Designing a nanobody against a Prevotella periplasmic protein

The target is a periplasmic protein from Prevotella, possibly a single domain of it, and the binder is a nanobody of 120 residues.

Target sequence: MKKIVLTMVALLSMNLAYAGSGIAAPADEAKVYDMSVNYRKLGMCLGLDYDQMDAVEMIHKRFCDDMMEAAAAEKDKQEELLQKAVLRDLRYMRAVLDQRQYRKYQQLLNVTLRNRGLIK

Starting nanobody: EVQLVESGGGLVQPGGSLRLSCTTSTSLSSFLIMGWYRQAPGKQRELVASITSGGATNYADSMKGRFTISRDNARNTVFLEMNNLTTEDTAVYYCNAIRLTGGDDLREYWGQGTQVTVSS

Structure prediction before any mutation:
Amino acid sequence: MKKIVLTMVALLSMNLAYAGSGIAAPADEAKVYDMSVNYRKLGMCLGLDYDQMDAVEMIHKRFCDDMMEAAAAEKDKQEELLQKAVLRDLRYMRAVLDQRQYRKYQQLLNVTLRNRGLIK
Amino acid sequence: EVQLVESGGGLVQPGGSLRLSCTTSTSLSSFLIMGWYRQAPGKQRELVASITSGGATNYADSMKGRFTISRDNARNTVFLEMNNLTTEDTAVYYCNAIRLTGGDDLREYWGQGTQVTVSS
Repeated sequence: MKKIVLTMVALLSMNLAYAGSGIAAPADEAKVYDMSVNYRKLGMCLGLDYDQMDAVEMIHKRFCDDMMEAAAAEKDKQEELLQKAVLRDLRYMRAVLDQRQYRKYQQLLNVTLRNRGLIK
Repeated sequence: EVQLVESGGGLVQPGGSLRLSCTTSTSLSSFLIMGWYRQAPGKQRELVASITSGGATNYADSMKGRFTISRDNARNTVFLEMNNLTTEDTAVYYCNAIRLTGGDDLREYWGQGTQVTVSS
């Protein structure tokens, strides 16, 4: 539990500038949808081989774009767009990740979304 | 524009083997990942196997050791060799491909499916 949470924090710490701006409401909203990661650290965490790394990076970049699209949408559409983005990401990741890697990816994603207040 | 055409399905006895083929209308190197999914009556569509443009393979755990995915770039064809078939392998088998287009735009394509029936 703590090890997984610490790993997710390290992978997602690229956006600390939003937290320090003093513009809390708009910056906080955009920040929680920003799923940018360090892909080398993600690859090490999941145990990716070199050939998986390129595919995972491309799929995840699409997911980041989908999430920022959700953040920019009208409030009453954000949850629907978020659900679509997550389902698409997981479906594509299942194709490239083996079952163990995929389960770990799902855990990392679910913890991140919960900690950001985007689910449950 | 992009077309995936499956072949090689049919009726086979338990313990038998089949080889499915999926031929694409474009170079296999244009796809980030290709794979096979299956759907049995009353069940959800599930991943069977996938292969990346670089040749890395991924198998659902229940198919490991019995099924082999491969490709022939010269013929624009991805194969699924299925051995030691049982009645539980009866399903429609679908070719699937994910293509990277224009930066980070991912497009997904499906074949029409080919029936595999394992019956004595």

The site is mostly helical. On the target, Ala55, Met58, Ile59, Tyr92, Ala95 and Val96 offer hydrophobic surface, alongside acidic Asp49, Asp51 and Asp65 and basic Lys61, Arg62 and Arg91. Numbering is sequential along each chain, not by an antibody scheme. All structures and outcomes here are computed, and none is confirmed by experiment. Each mutant is made from, and compared with, the current lead, which at first is the starting nanobody.

Mutant 1. Problem: Binder Gly54 and Gly55 in CDR2 graze target Asp51, while Glu108 in CDR3 forms a salt bridge with target Arg91 and rests against Tyr92. Should I prioritize Gly54 to Arg, Gly55 to Pro and Glu108 to Ala together? Solution: No, predicted binding falls sharply. The mutant has no reliable pose. Losing the salt bridge or restricting a flexible turn could each do harm, but the three mutations cannot be judged separately.

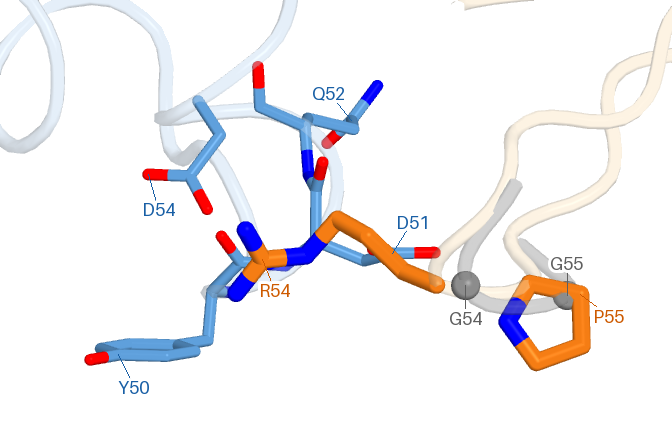
Gly54 to Arg and Gly55 to Pro are laid onto the earlier pose by target Tyr50, Asp51, Gln52 and Asp54, with old side chains gray, new ones orange and target residues blue. In every panel, a dashed line is a polar contact in that particular model; the text goes by what most predictions agree on, which may be fewer bonds.

Mutant 2. Problem: Binder Leu106 in CDR3 lies against target Ile59, Arg62 and Tyr92. Would Leu106 to Ile hurt how this binder sticks? Solution: Yes, it is predicted to hurt, and the pose becomes uncertain. Isoleucine is just as hydrophobic but branches closer to the backbone, so this spot probably depends on leucine's shape.

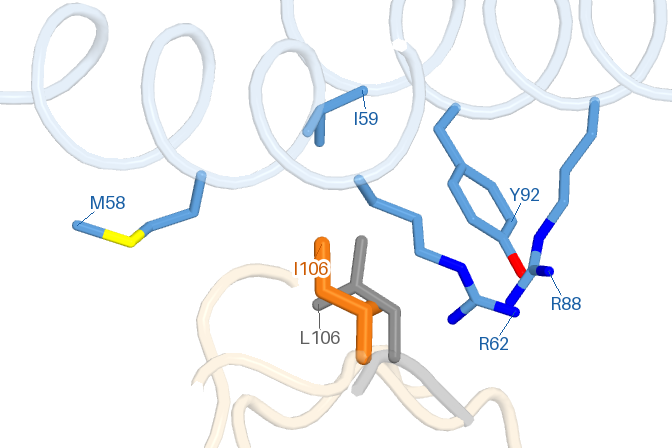
Leu106 to Ile is shown with target Met58, Ile59, Arg62, Arg88 and Tyr92.

Mutant 3. Problem: Binder Ile98 in CDR3 packs against the ring of target Tyr92. Does Ile98 to Arg compromise binding? Solution: Yes, predicted binding is badly compromised. No dependable pose emerges. A long, positive side chain is probably a poor match for a hydrophobic contact close to target Arg91.

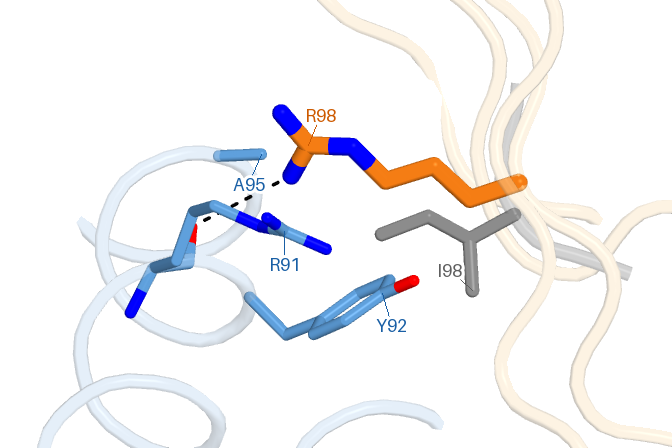
Ile98 to Arg is shown with target Arg91, Tyr92 and Ala95.

Mutant 4. Problem: Binder Ile98 again starts out against target Tyr92. Should I prioritize Ile98 to Ser? Solution: No, deprioritize it, as computed binding drops steeply. The pose is again unresolved. Serine is small and uncharged, so arginine's bulk and charge cannot be the whole story at this position. Both mutants probably miss isoleucine's hydrophobic fit against the ring.

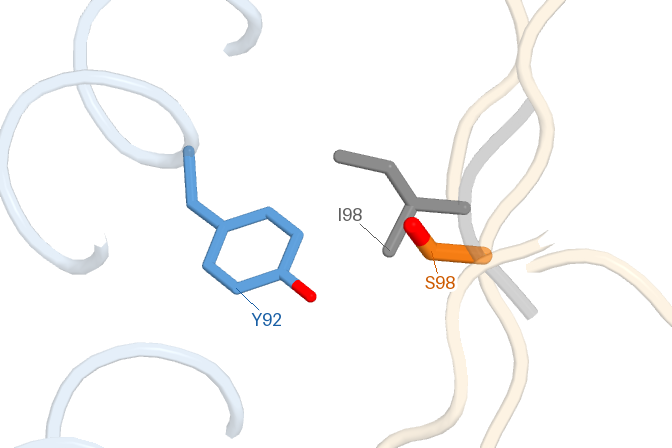
Ile98 to Ser is shown with target Tyr92.

Mutant 5. Problem: Binder Thr52 in CDR2 touches target Val96. Would Thr52 to Ile hurt binding? Solution: No, it is predicted to help, and this mutant becomes the current lead. Ile52 packs against target Asp51, and binder Ser50 gains packing on target Ala95. Isoleucine keeps threonine's branching while trading the hydroxyl for more hydrocarbon, which may seat CDR2 more snugly.

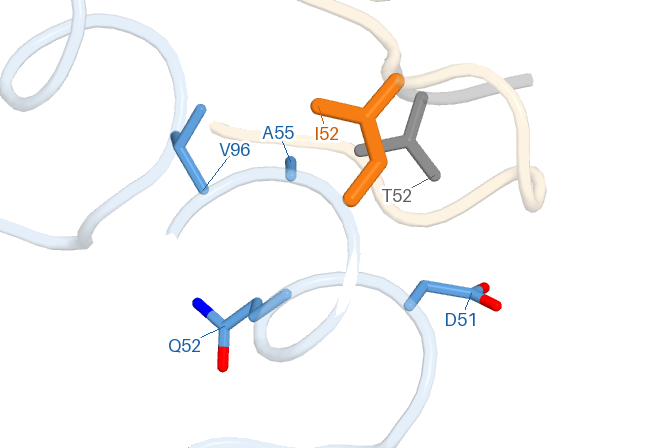
Thr52 to Ile is shown with target Asp51, Gln52, Ala55 and Val96.

Mutant 6. Problem: Binder Glu108 pairs with target Arg91 and leans on Tyr92. Does Glu108 to Arg compromise binding? Solution: Yes, the predicted loss is large. The mutant finds no convincing pose. Reversing the charge probably turns attraction to target Arg91 into repulsion. Mutant 1 also lacks this acid, which fits the importance of the salt bridge without proving it.

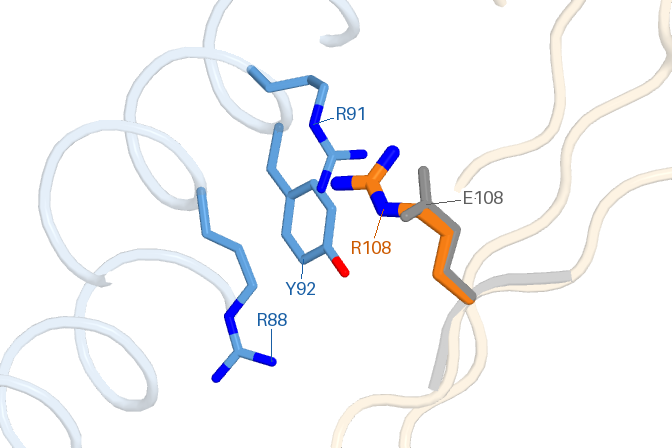
Glu108 to Arg is laid onto the earlier pose by target Arg88, Arg91 and Tyr92.

Mutant 7. Problem: Binder Ile52 sits against target Asp51. Should I prioritize Ile52 to Glu? Solution: No, expected binding is much weaker. The nanobody adopts a different pose, where Glu52 touches target Val111 and forms a salt bridge with Arg114. An acid beside target Asp51 probably disfavors the original arrangement, and a new salt bridge elsewhere is no sign of a better design.

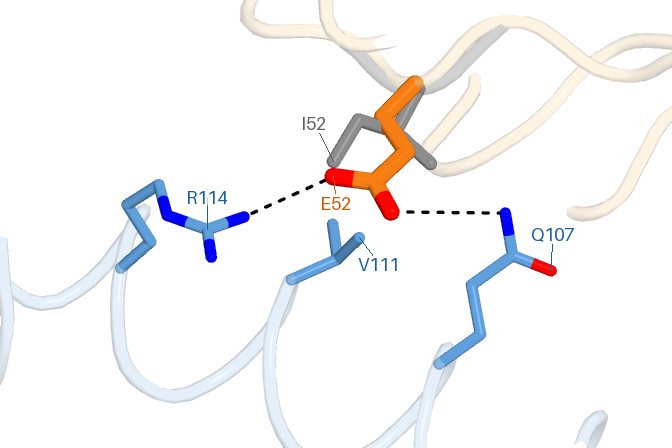
Ile52 to Glu is shown with target Gln107, Val111 and Arg114, the old binder laid onto the mutant's pose.

Mutant 8. Problem: Binder Asp104 in CDR3 lies close to target Asp65, which carries the same charge. Would Asp104 to Leu hurt binding? Solution: Yes, it is predicted to hurt a great deal. Leu104 packs against target Lys61 and makes a backbone hydrogen bond to Arg62, while binder Asn58 loses its hydrogen bond to the backbone of target Ala95. The repulsion is gone, but a hydrophobic side chain may be poorly suited to such charged surroundings.

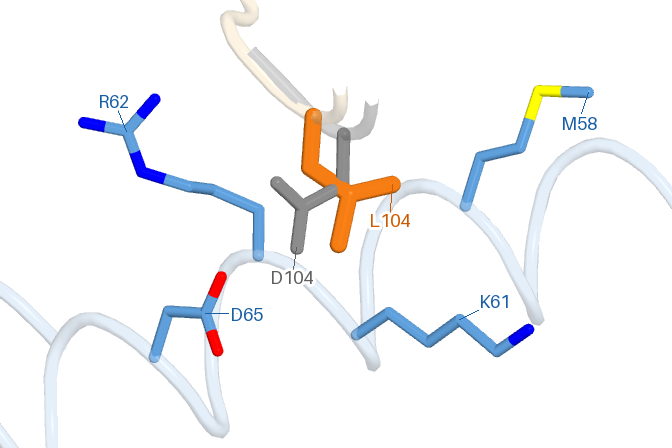
Asp104 to Leu is shown with target Met58, Lys61, Arg62 and Asp65.

Mutant 9. Problem: Binder Gly55 only brushes target Asp51. Does Gly55 to Glu compromise binding? Solution: Yes, modelled binding weakens. Glu55 makes just as little contact, so the contacts do not explain the loss. The turn may need glycine's flexibility, or the acid may be unwelcome near target Asp51.

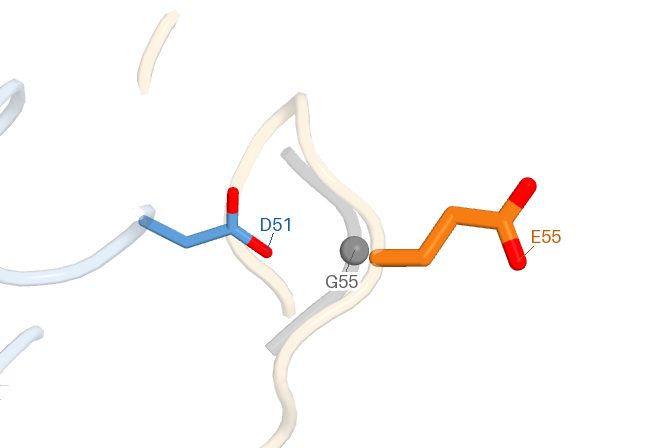
Gly55 to Glu is shown with target Asp51.

Mutant 10. Problem: Binder Gly54 grazes target Asp51, binder Asp104 faces target Asp65, and binder Asp105 forms a salt bridge with target Arg62. Should I prioritize Gly54 to Val, Asp104 to Asn and Asp105 to Asn together? Solution: There is no particular reason to, since predicted binding is about the same, and the current lead stays. Val54 packs against target Asp51, while Asn104 and Asn105 hydrogen bond to target Asp65 and Arg62, respectively. Gains and losses may be cancelling.

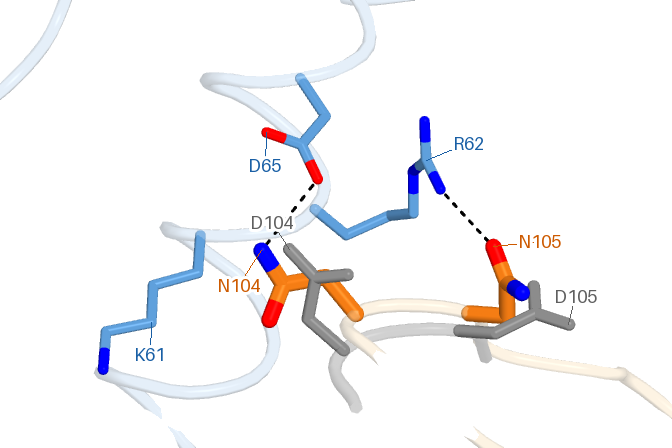
Asp104 to Asn and Asp105 to Asn are shown with target Lys61, Arg62 and Asp65.

Mutant 11. Problem: In the current lead, binder Asp104 still faces target Asp65. Would Asp104 to Asn alone hurt binding? Solution: No, it should help, according to the prediction, and it is carried forward. Asn104 hydrogen bonds to target Asp65 and packs against Lys61, although the salt bridge from binder Asp105 to target Arg62 drops out. Unlike leucine, asparagine removes the charge while staying polar, which probably explains the difference. One or both of the other mutations in mutant 10 apparently offset this gain.

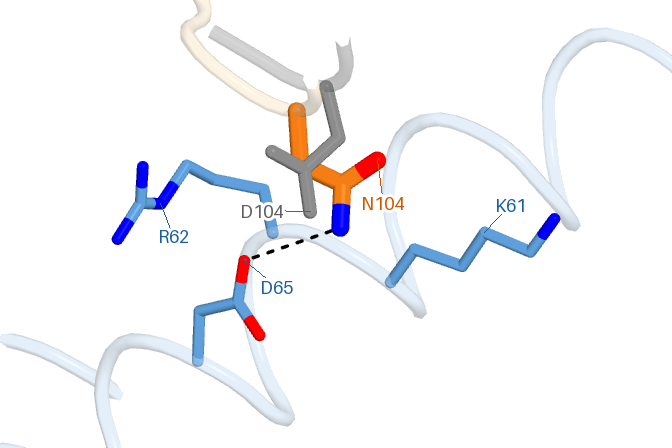
Asp104 to Asn is shown with target Lys61, Arg62 and Asp65.

Mutant 12. Problem: Binder Ile33 in CDR1 rests on target Ala95 and Val96. Does Ile33 to Met compromise binding? Solution: Yes, computed binding declines. Met33 keeps both contacts and also reaches target Tyr92, so no missing contact accounts for the result. The longer, more flexible side chain may crowd the patch or cost more to hold still.

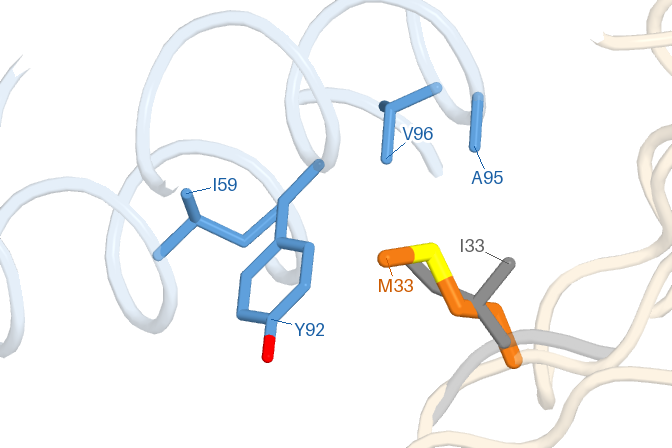
Ile33 to Met is shown with target Ile59, Tyr92, Ala95 and Val96.

Mutant 13. Problem: Binder Ile98 remains against target Tyr92. Should I prioritize Ile98 to Met? Solution: No, predicted binding falls a long way. Met98 still touches the tyrosine, but binder Leu106 loses its packing on target Arg62. Taken with the arginine and serine mutants, this suggests that hydrophobicity is not enough, and that isoleucine's compact, branched shape helps position CDR3.

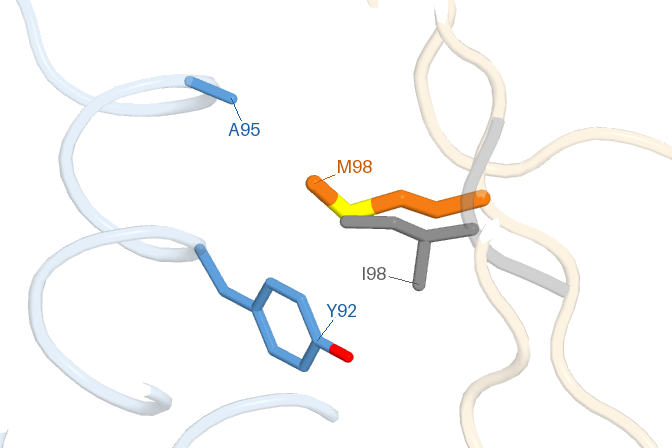
Ile98 to Met is shown with target Tyr92 and Ala95.

Mutant 14. Problem: Binder Ala56 in CDR2 skims target Asp49 and Asp51. In CDR3, Arg99 has no lasting target contact and Leu100 lies on target Met58. Would Ala56 to Lys, Arg99 to Lys and Leu100 to His together hurt binding? Solution: No, they are predicted to help, and all three enter the current lead. Lys56 forms a salt bridge with target Asp49 and packs against it and Gln52. Lys99 makes no steady contact, and His100 stays on target Met58. Binder Asn104 gains packing on target Asp65, while binder Asn58 loses its hydrogen bond to target Ala95. The new salt bridge is a plausible cause, but no mutant isolates it.

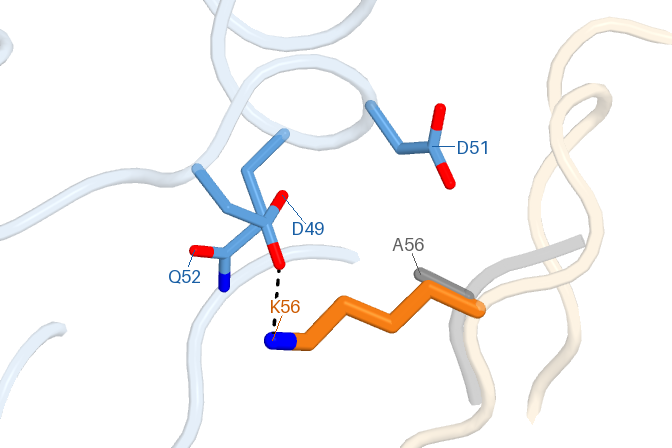
Ala56 to Lys is shown with target Asp49, Asp51 and Gln52.

Mutant 15. Problem: Binder Phe31 in CDR1 has no consistent contact with the target. Does Phe31 to Leu compromise binding? Solution: No, predicted binding is intact but no better, so the mutation is not kept. Leu31 also stays off the target, which is probably why the exchange matters little.

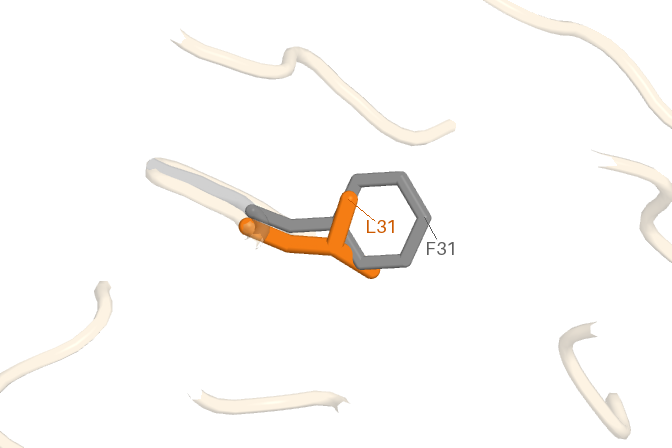
Phe31 to Leu is shown, with no target residue close enough to draw.

Mutant 16. Problem: Binder Gly54 has only glancing contact with target Asp51. Should I prioritize Gly54 to Ser? Solution: Not especially, as expected binding hardly changes, and the current lead stays. Ser54 hydrogen bonds to target Asp51, and both it and binder Lys56 now pack against that residue. Binder Asn58 also regains its hydrogen bond to target Ala95. These additions bring no clear gain, perhaps because water already satisfies such polar groups.

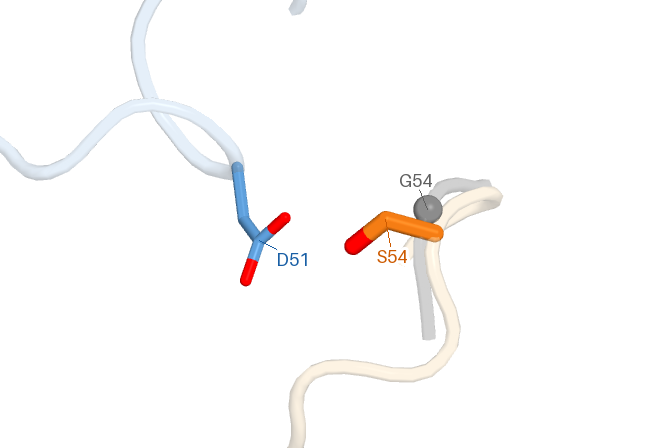
Gly54 to Ser is shown with target Asp51.

Mutant 17. Problem: Binder Asn58 in CDR2 hydrogen bonds to the backbone of target Arg94 and Leu97. Would Asn58 to Leu hurt binding? Solution: No, the prediction shows no real effect, and the mutation is not adopted. Leu58 packs against target Ala95, Val96, Leu97 and Asp98, which may compensate for the lost hydrogen bonds.

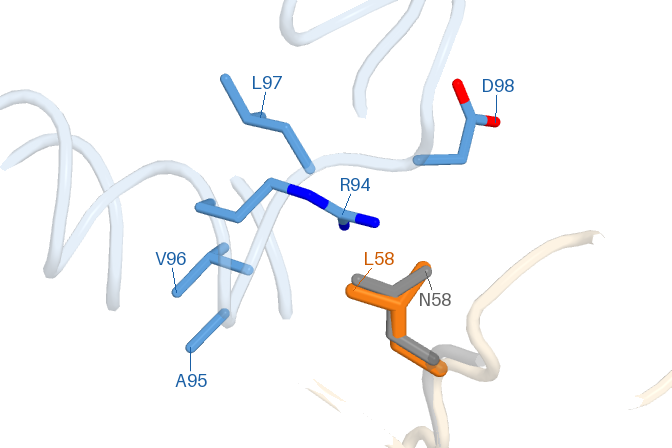
Asn58 to Leu is shown with target Arg94, Ala95, Val96, Leu97 and Asp98.

The best design is mutant 14, which carries Thr52 to Ile, Ala56 to Lys, Arg99 to Lys, Leu100 to His and Asp104 to Asn. Its predicted binding is far better than that of the starting nanobody. Its interface is modelled with confidence and includes the salt bridge between binder Asp105 and target Arg62.

Final nanobody: EVQLVESGGGLVQPGGSLRLSCTTSTSLSSFLIMGWYRQAPGKQRELVASIISGGKTNYADSMKGRFTISRDNARNTVFLEMNNLTTEDTAVYYCNAIKHTGGNDLREYWGQGTQVTVSS

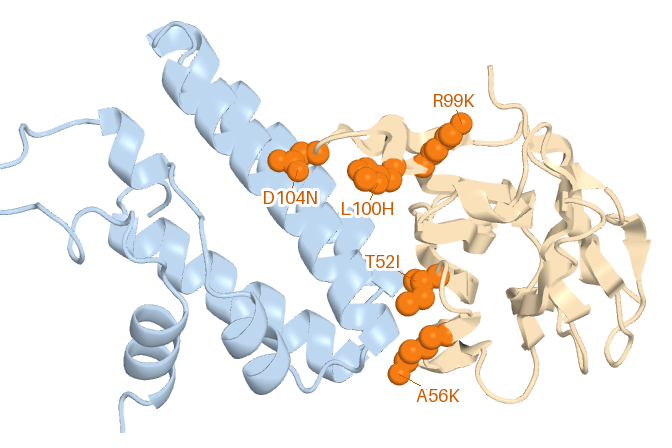
The whole final complex is shown with the target pale blue, the binder pale orange and side chains that differ from the start as orange spheres.

At the center of this site, the predictions favor hydrophobic side chains of particular shapes: binder Ile98 on target Tyr92, binder Leu106 against target Ile59, Arg62 and Tyr92, and binder Ile33 on target Ala95 and Val96. In CDR2 they favor Ile52 against target Asp51 and Gln52. Around these, they favor an acid at binder position 108 for target Arg91 and a neutral, polar Asn104 for target Asp65. Binder Lys56 suits target Asp49, though its benefit is seen only alongside two other mutations. Binder positions 31, 54 and 58 tolerate the single mutations tried.

The predictions disfavor glutamate at binder positions 52 and 55 near target Asp51, a positive charge at 108 and leucine at 104. They also disfavor reshaping the side chains at 33, 98 and 106, even when the replacement is hydrophobic or adds a contact.